Substitutions in a minibinder against a Komagataella Roadblock/LAMTOR2 domain-containing protein

The target is a Roadblock/LAMTOR2 domain-containing protein from Komagataella.

Target sequence: MLHSRNIAKVLQQGFKPSQLTDESPLAVALITRDGELLSTAMEKSIISNSQVEGDSSFSKSTLSKNDLKIYSLVAIREYHSYQKTQAESGGKVENWHATTIGERRVLLYSIENTDLLLLSVTRLSYPGDIALIRSQILSETLAAGLQGFKLTAH

Starting minibinder sequence: NSELEREFKERMKFIYEEYADPGFSKKQARKLFKLMAAFYPPKEWPILKRIFKRFLKMVEKRNQ

The two are predicted to dock like this:
């Protein structure tokens, strides 16, 4: 059984350092099929108390929760569109989808045996294959802990 | 070609370290390889598969 406190702890594993990149994800979240944020882990802001406006390279490493809500809704719509296109053409439907929004990559990963999705937001310079592998790993951990959790009654 | 091999070997090492469980299986490894390969053009897949096969042998040896 996985409690909400433990979900956030699992999401934090997505920020584990890697020898392949000095970058971290901007956010990792558990979301519903409707784009609602159930649990989030966000890159902590490195906000200096400096009142100088000129140095955006340090202060632009974070997302607002409103941004994340927008990303989740856009990513869900893109994933549904992809699923529809693949179904109509007889193509394979993967359990993940990547969307580029501005200068960021937004990954969705369907969590096996649930009606939930893992959302990952990274900068485009973050290696996409690493982001996808981490999403798969986190999804497996979450699937094990969310066994029996359904938003629809039964 | 040698750059691709170096980069992909580092990816395989990352997978192994991220799944530092004693029971890391060939099935799990193949699943993750498919995900990684999605980010590479098909013309590079033969090289990736060769590196992946060597990685699988290393995993099998360690599990003994």
């Amino acid at each position: 059984m996985l409690h909400s406190r433990n979900i956030a702890k699992v999401l934090q594993q997505g920020f584990k350092p890697s020898q392949l990149t000095d970058e971290s994800p901007l956010a990792v979240a558990l979301i519903t099929r409707d784009g609602e944020l159930l649990s989030t882990a966000m890159e902590k802001s490195i906000i200096s108390n400096s009142q100088v406006e000129g140095d955006s390279s340090f202060s632009k490493s974070t997302l607002s929760k409103n941004d994340l809500k927008i990303y989740s809704l856009v990513a869900i719509r893109e994933y549904h569109s992809y699923q529809k296109t693949q179904a109509e053409s007889g193509g394979k439907v993967e359990n993940w989808h990547a969307t580029t929004i501005g200068e960021r990559r937004v990954l969705l990963y369907s969590i096996e045996n649930t009606d939930l999705l893992l959302l990952s937001v990274t900068r485009l310079s973050y290696p996409g294959d690493i982001a996808l592998i981490r999403s798969q790993i986190l999804s497996e951990t979450l699937a094990a802990g969310l066994q029996g959790f359904k938003l629809t009654a039964h | 070609n040698s750059e691709l091999e170096r980069e992909f070997k580092e990816r395989m090492k990352f997978i192994y370290e991220e799944y530092a469980d004693p029971g890391f299986s060939k099935k799990q490894a193949r699943k993750l390889f498919k995900l990684m390969a999605a980010f590479y053009p098909p013309k590079e897949w033969p090289i990736l598969k060769r590196i992946f096969k060597r990685f699988l042998k290393m995993v099998e040896k360690r599990n003994q």

All structures and binding effects described here are model predictions, and experiments might show something different.

The substitution F14->M, in helix 1 of the binder, is predicted to boost binding greatly. F14 lies against target L20, I130, I133 and R134, whereas M14 keeps only L20. The pose shifts: binder I15 reaches target L20 and I130, and binder E18 gains a hydrogen bond to target S18 while losing its salt bridge to R134. Removing the rigid ring may let the helix settle more favorably. This variant becomes the parent sequence.

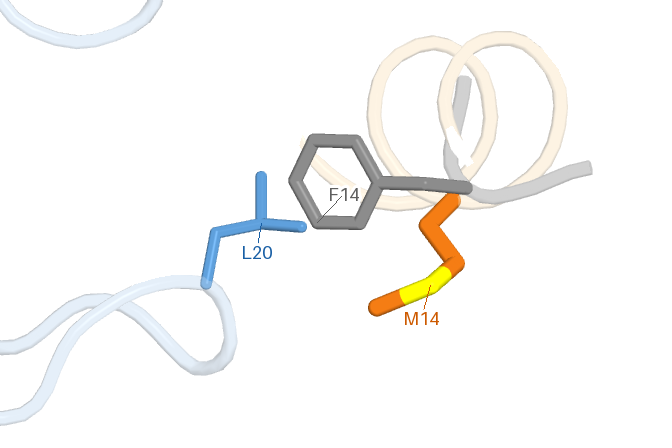
F14->M near target L20, with the old binder laid onto the new pose; close-ups show old side chains in gray, new ones in orange and target residues in blue. Here and below, any dashes link polar atoms that lie close in one sampled model; the text goes by what most predictions agree on, which may be fewer bonds.

With Y19->N, L32->F and A37->L, the modelled interface improves markedly. In helix 1, N19 trades the tyrosine's broad packing for a hydrogen bond to target R134, and neighboring E18 regains its R134 salt bridge and adds a backbone hydrogen bond to target K16. In helix 2, the larger F32 covers target I137 as well as I133, while L37 has no persistent contact. A small polar residue plausibly suits the arginine and a ring the isoleucines, but their contributions cannot be separated. All three substitutions are carried forward.

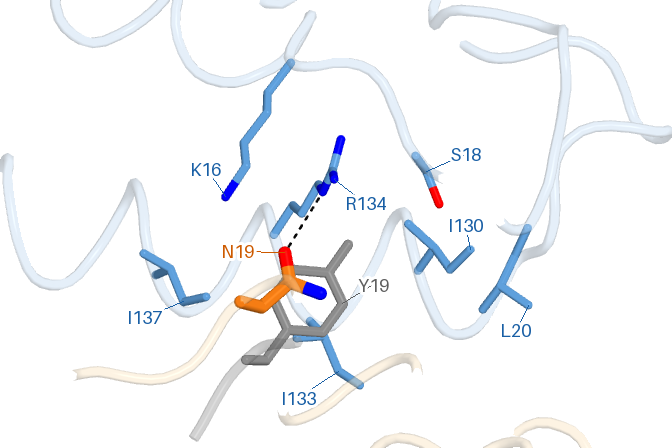
Y19->N with target K16, L20, I130, I133, R134 and I137.

A variant carrying E7->K, M36->L and F39->K is a far poorer predicted binder and cannot be placed reliably on the target. In the parent sequence, E7 has no lasting target contact, M36 touches target D129, and F39 rests against target R105, G128, D129 and L132. Lysine at 39 removes a flat packing surface and may bring positive charge near R105, a possible cause of the decline.

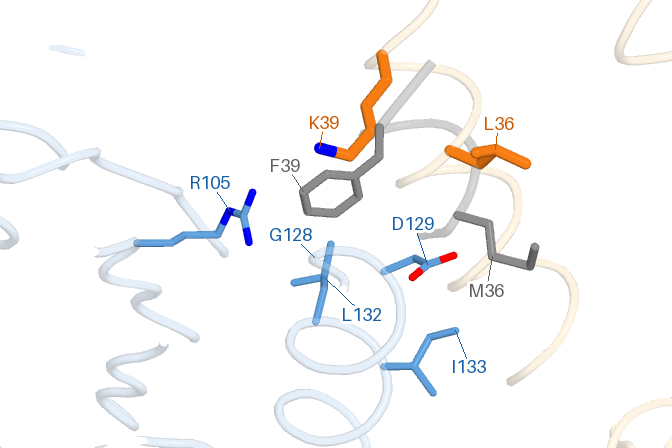
F39->K and M36->L laid onto the parent pose, with target R105, G128, D129, L132 and I133.

Together, R11->V, L35->R and A38->V are predicted to be very harmful, and no dependable pose emerges. Valine cannot reproduce the salt bridge from binder R11 to target D129. Arginine puts a charge where L35 meets target L132, I133 and Q136, and a branched residue at 38 may crowd target W96. Any of these could contribute.

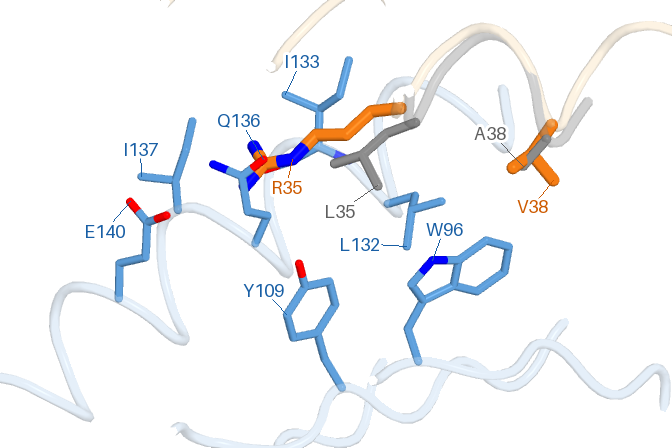
L35->R and A38->V laid onto the parent pose, with target W96, L132, I133 and Q136.

The combination of M14->N, E18->G and L35->M is far inferior by the score, with an uncertain binding mode. Asparagine offers less nonpolar surface to target Q19 and L20. Glycine removes the side chain through which E18 engages target S18, the Q19 backbone and R134, and it also tends to destabilize helices. L35->M is chemically milder, but its own effect is unknown.

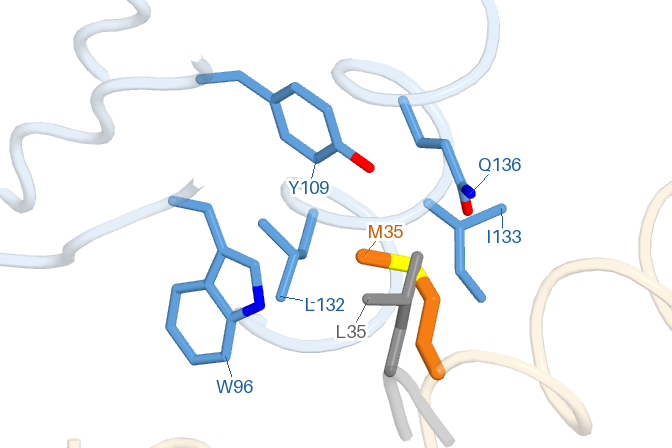
L35->M with target W96, Y109, L132, I133 and Q136.

The modelled interface deteriorates sharply with N19->L, F32->Y and R62->Q. L19 packs against target I133 but cannot form the hydrogen bond to R134, and binder E18 loses its backbone bond to target K16. Y32 retains target I133 but leaves I137, while position 62, in helix 3, stays off the interface. The new nonpolar contact apparently does not make up for these losses.

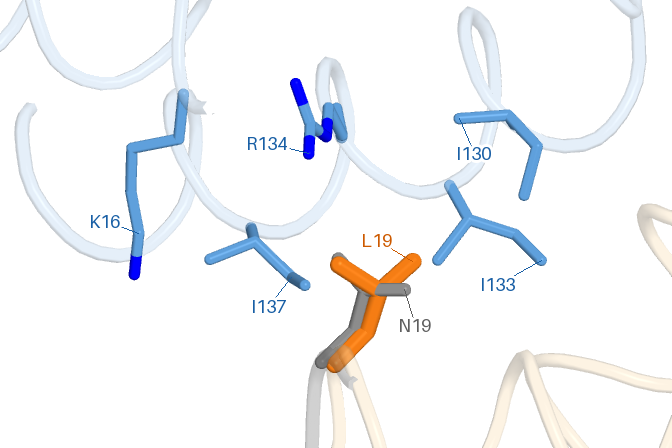
N19->L with target K16, I130, I133, R134 and I137.

Introducing E18->F, L35->E and F39->E is predicted to diminish binding severely, leaving the pose unresolved. This variant inverts the chemistry of the parent sequence. A nonpolar ring replaces the glutamate paired with target R134, and carboxylates replace two residues that pack against target L132. E39 might also be repelled by target D129.

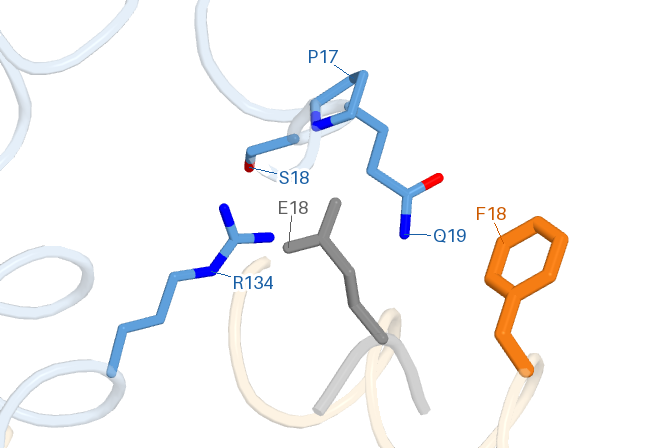
E18->F laid onto the parent pose, with target P17, S18, Q19 and R134.

M14->F, F32->Y and F39->S yield a much poorer predicted binder. The restored F14 returns to target L20, I130, I133 and R134, and binder I15 loses L20 and I130, consistent with the two competing for one patch. Y32 keeps both target isoleucines. S39 hydrogen-bonds to the backbone of target D129 but gives up R105, G128 and L132. New polar contacts, including one from binder Q28 to target E140, do not rescue the variant.

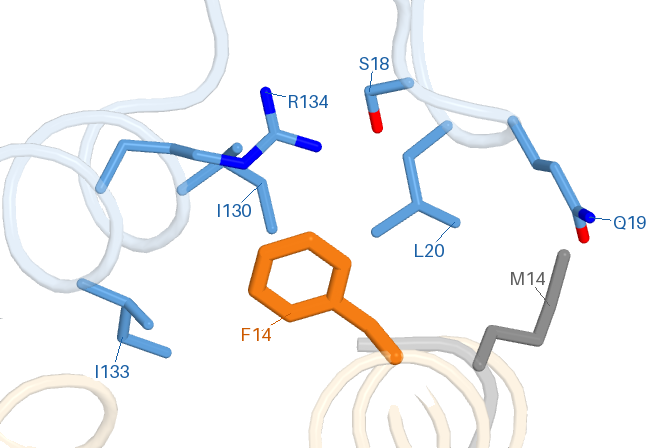
M14->F with target S18, Q19, L20, I130, I133 and R134.

For E18->W, K31->R and M36->T, the predicted effect is strongly harmful, and the binder's position is uncertain. Tryptophan is bulky and lacks the charge that pairs E18 with target R134. R31 could in principle preserve the salt bridge from K31 to target E140, whereas the short T36 may not reach target D129 and is less suited to a helix.

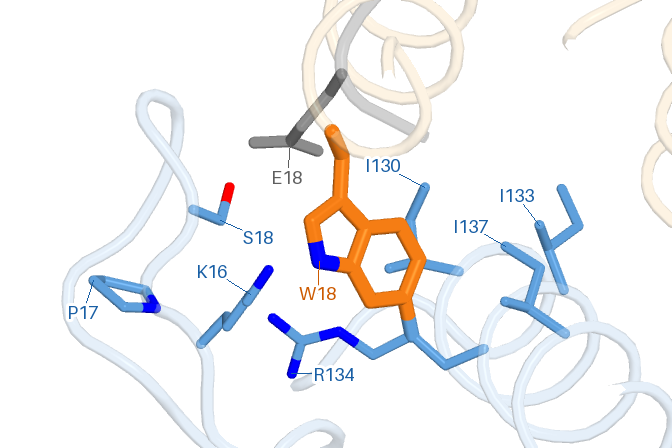
E18->W with target K16, P17, S18, I130, I133 and R134.

A variant with K31->R, F32->L and M36->K also ranks far below the parent sequence and has no well-defined pose. Leucine at 32 probably covers less of target I133 and I137 than phenylalanine does. K36 could in theory pair with target D129, but it also places a charge near the nonpolar patch. The responsible substitution cannot be identified.

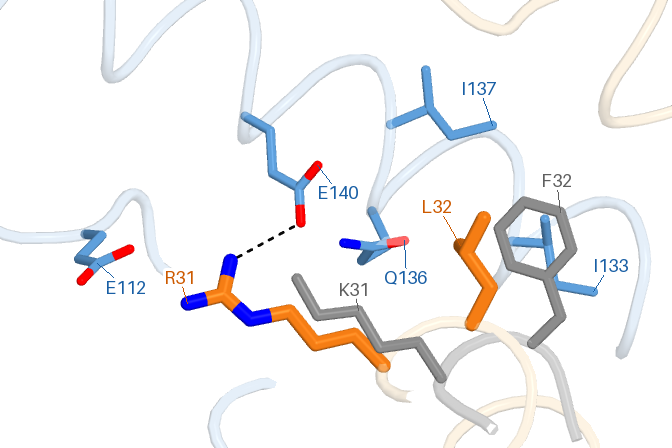
F32->L and K31->R with target I133, Q136, I137 and E140.

On its own, R62->K is predicted to diminish binding substantially. Neither side chain makes a stable target contact, and the charge is conserved. Elsewhere, binder E18 and N19 lose hydrogen bonds to target K16 and R134, respectively, while binder I15 and M36 gain packing on target I133. The contacts do not explain how this remote substitution causes the change.

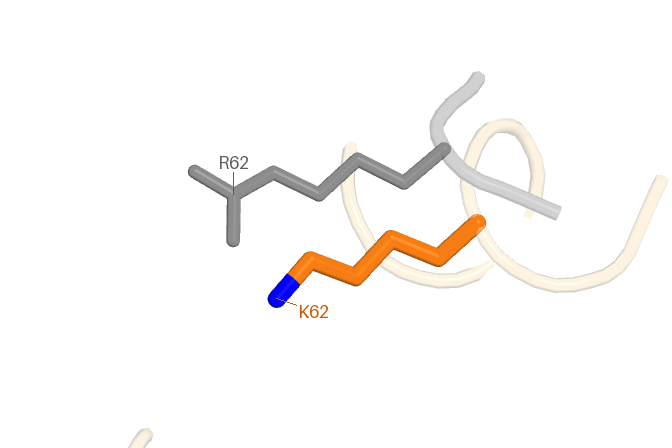
R62->K with the old binder laid onto the new pose and no target residue close enough to be drawn.

With E18->F, F32->A and F39->Q, the variant is far inferior by the score, and its placement is unreliable. Position 18 again loses its carboxylate. Both interface rings of helix 2 also disappear: alanine is probably too short to span target I133 and I137, and glutamine offers a polar tip where F39 lies across target G128 and L132.

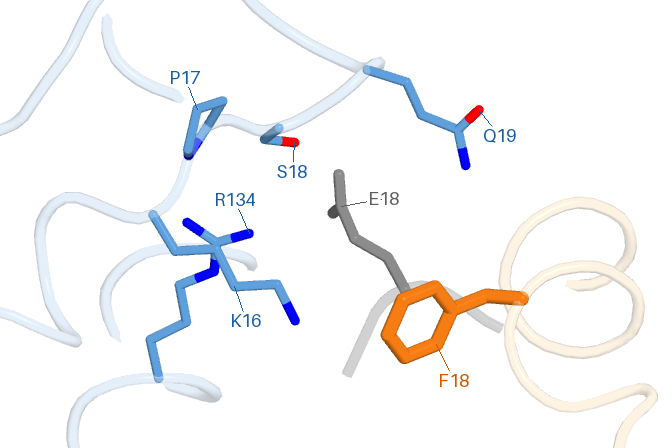
E18->F laid onto the parent pose, with target K16, P17, S18, Q19 and R134.

F32->Y, F39->V and W45->H give a poorer predicted binder, although the decline is more moderate. Y32 maintains contact with target I133 and I137, and position 45, in helix 3, has no regular target partner before or after. V39 still touches target G128 and D129 but misses R105 and L132, suggesting that a small nonpolar residue only partly replaces the ring.

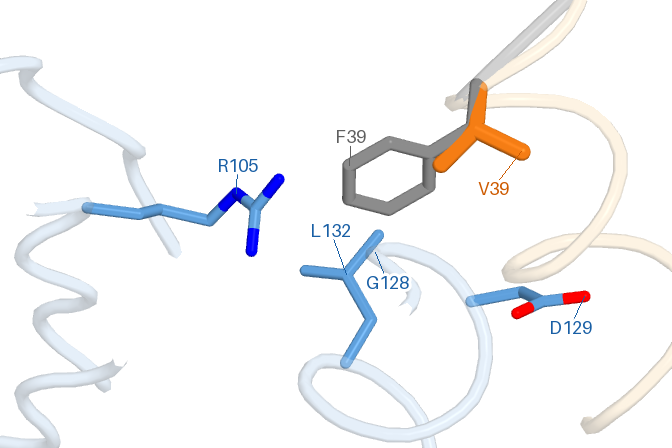
F39->V with target R105, G128, D129 and L132.

The substitutions I15->R, K31->I and F39->E are predicted to be highly detrimental, and no trustworthy pose is found. Arginine introduces charge where I15 packs against target L20 and I130, and glutamate again replaces the ring beside target D129. I31 cannot form the salt bridge to target E140, although the cost of that loss is not isolated.

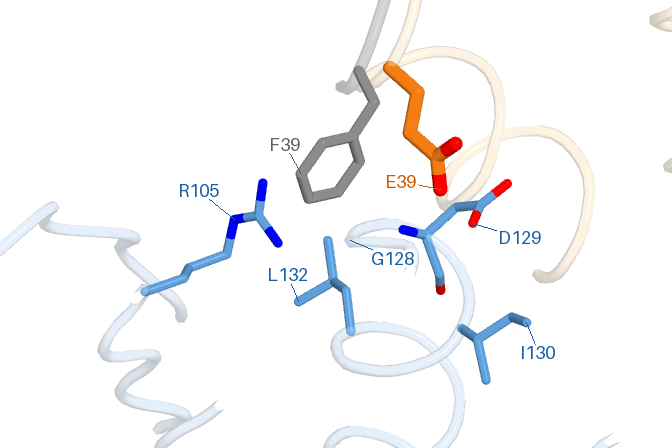
F39->E laid onto the parent pose, with target R105, G128, D129, I130 and L132.

Predicted binding falls steeply with E18->A, N19->Y and F32->Y, and the binding mode becomes uncertain. The first two substitutions remove the glutamate and asparagine that engage target R134, and the third adds a hydroxyl near target I133 and I137. Y19 is tolerated in earlier parent sequences, so the loss of E18 or the combination may matter more.

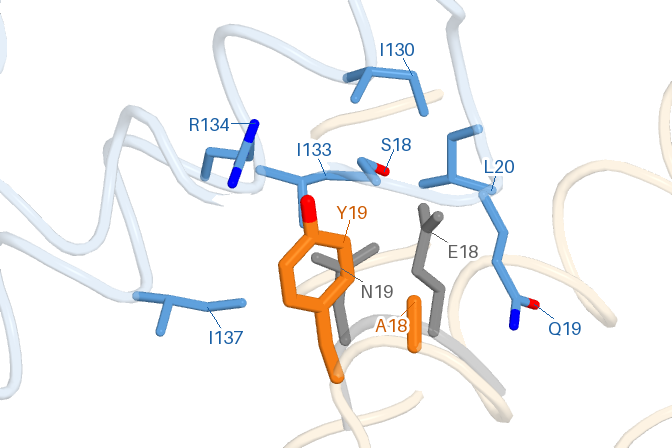
N19->Y and E18->A with target S18, Q19, L20, I130, I133 and R134.

Combining M14->F, F24->L and M36->L produces a considerably poorer predicted binder without a settled pose. The ring at 14 may again disturb the fit of helix 1 against target Q19 and L20. L36 alters the side chain touching target D129, and F24, a binder loop residue with no consistent target contact, could matter through the fold. The parent sequence is retained.

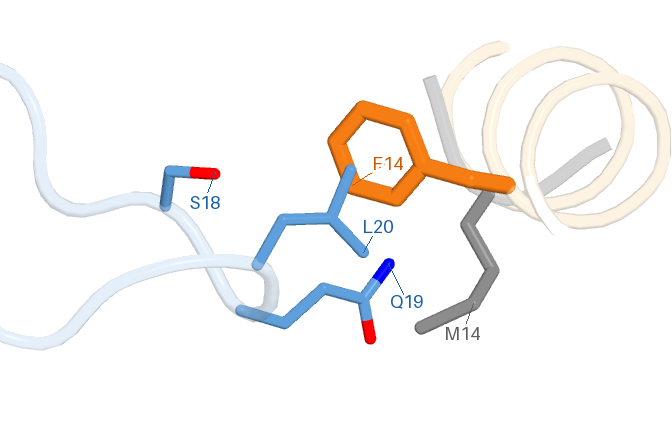
M14->F laid onto the parent pose, with target S18, Q19 and L20.

With M12->F, K31->L and R62->K, the modelled interface improves. L31 keeps the packing against target Q136 but gives up the salt bridge to E140, which therefore appears dispensable here. Binder M36 gains contact with target I133, while F12 and K62 make no sustained target contacts. Because R62->K alone is unfavorable, the gain presumably depends on one or both accompanying substitutions, though the contacts do not settle how. All three are kept.

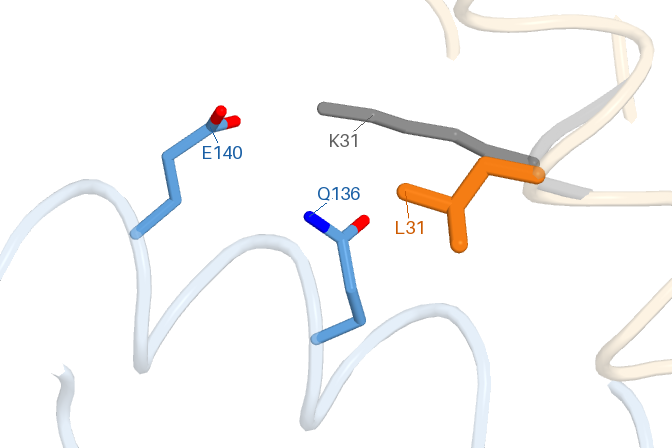
K31->L with target Q136 and E140.

This variant is the best design overall, far superior to the start by the score and with a confidently predicted interface. It carries M12->F, F14->M, Y19->N, K31->L, L32->F, A37->L and R62->K.

Final sequence: NSELEREFKERFKMIYEENADPGFSKKQARLFFKLMLAFYPPKEWPILKRIFKRFLKMVEKKNQ

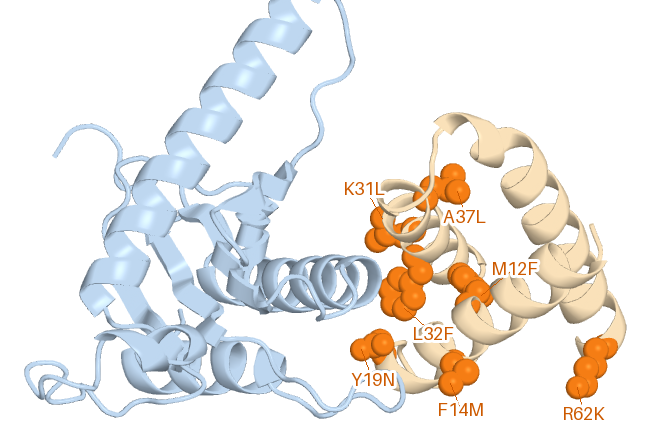
The whole final complex, with the target in pale blue, the binder in pale orange and side chains that differ from the start as orange spheres.

The predictions favor a binder that covers the target helix from G128 to I137 with nonpolar side chains and meets the nearby charges with polar ones. In binder helix 1, the flexible M14 lies against target Q19 and L20, and I15 packs on L20 and I130. An acidic E18 links the target's K16 to Q19 loop with R134, the small polar N19 also bonds to R134, and a basic R11 pairs with target D129.

In binder helix 2, the favored arrangement has L31 on target Q136, an aromatic F32 across I133 and I137, and L35 among W96, L132, I133 and Q136. M36 meets target D129 and I133, the small A38 sits against W96, and an aromatic F39 spans R105, G128, D129 and L132. Binder K34 pairs with target E94, although it also lies near the like-charged K92.

The predictions argue against phenylalanine at binder position 14, loss of the glutamate at 18, charges at 15, 35 or 39, and smaller side chains at 32 or 39. Among these positions, only 14 is tested by a single substitution, so the other preferences are inferred from combined changes.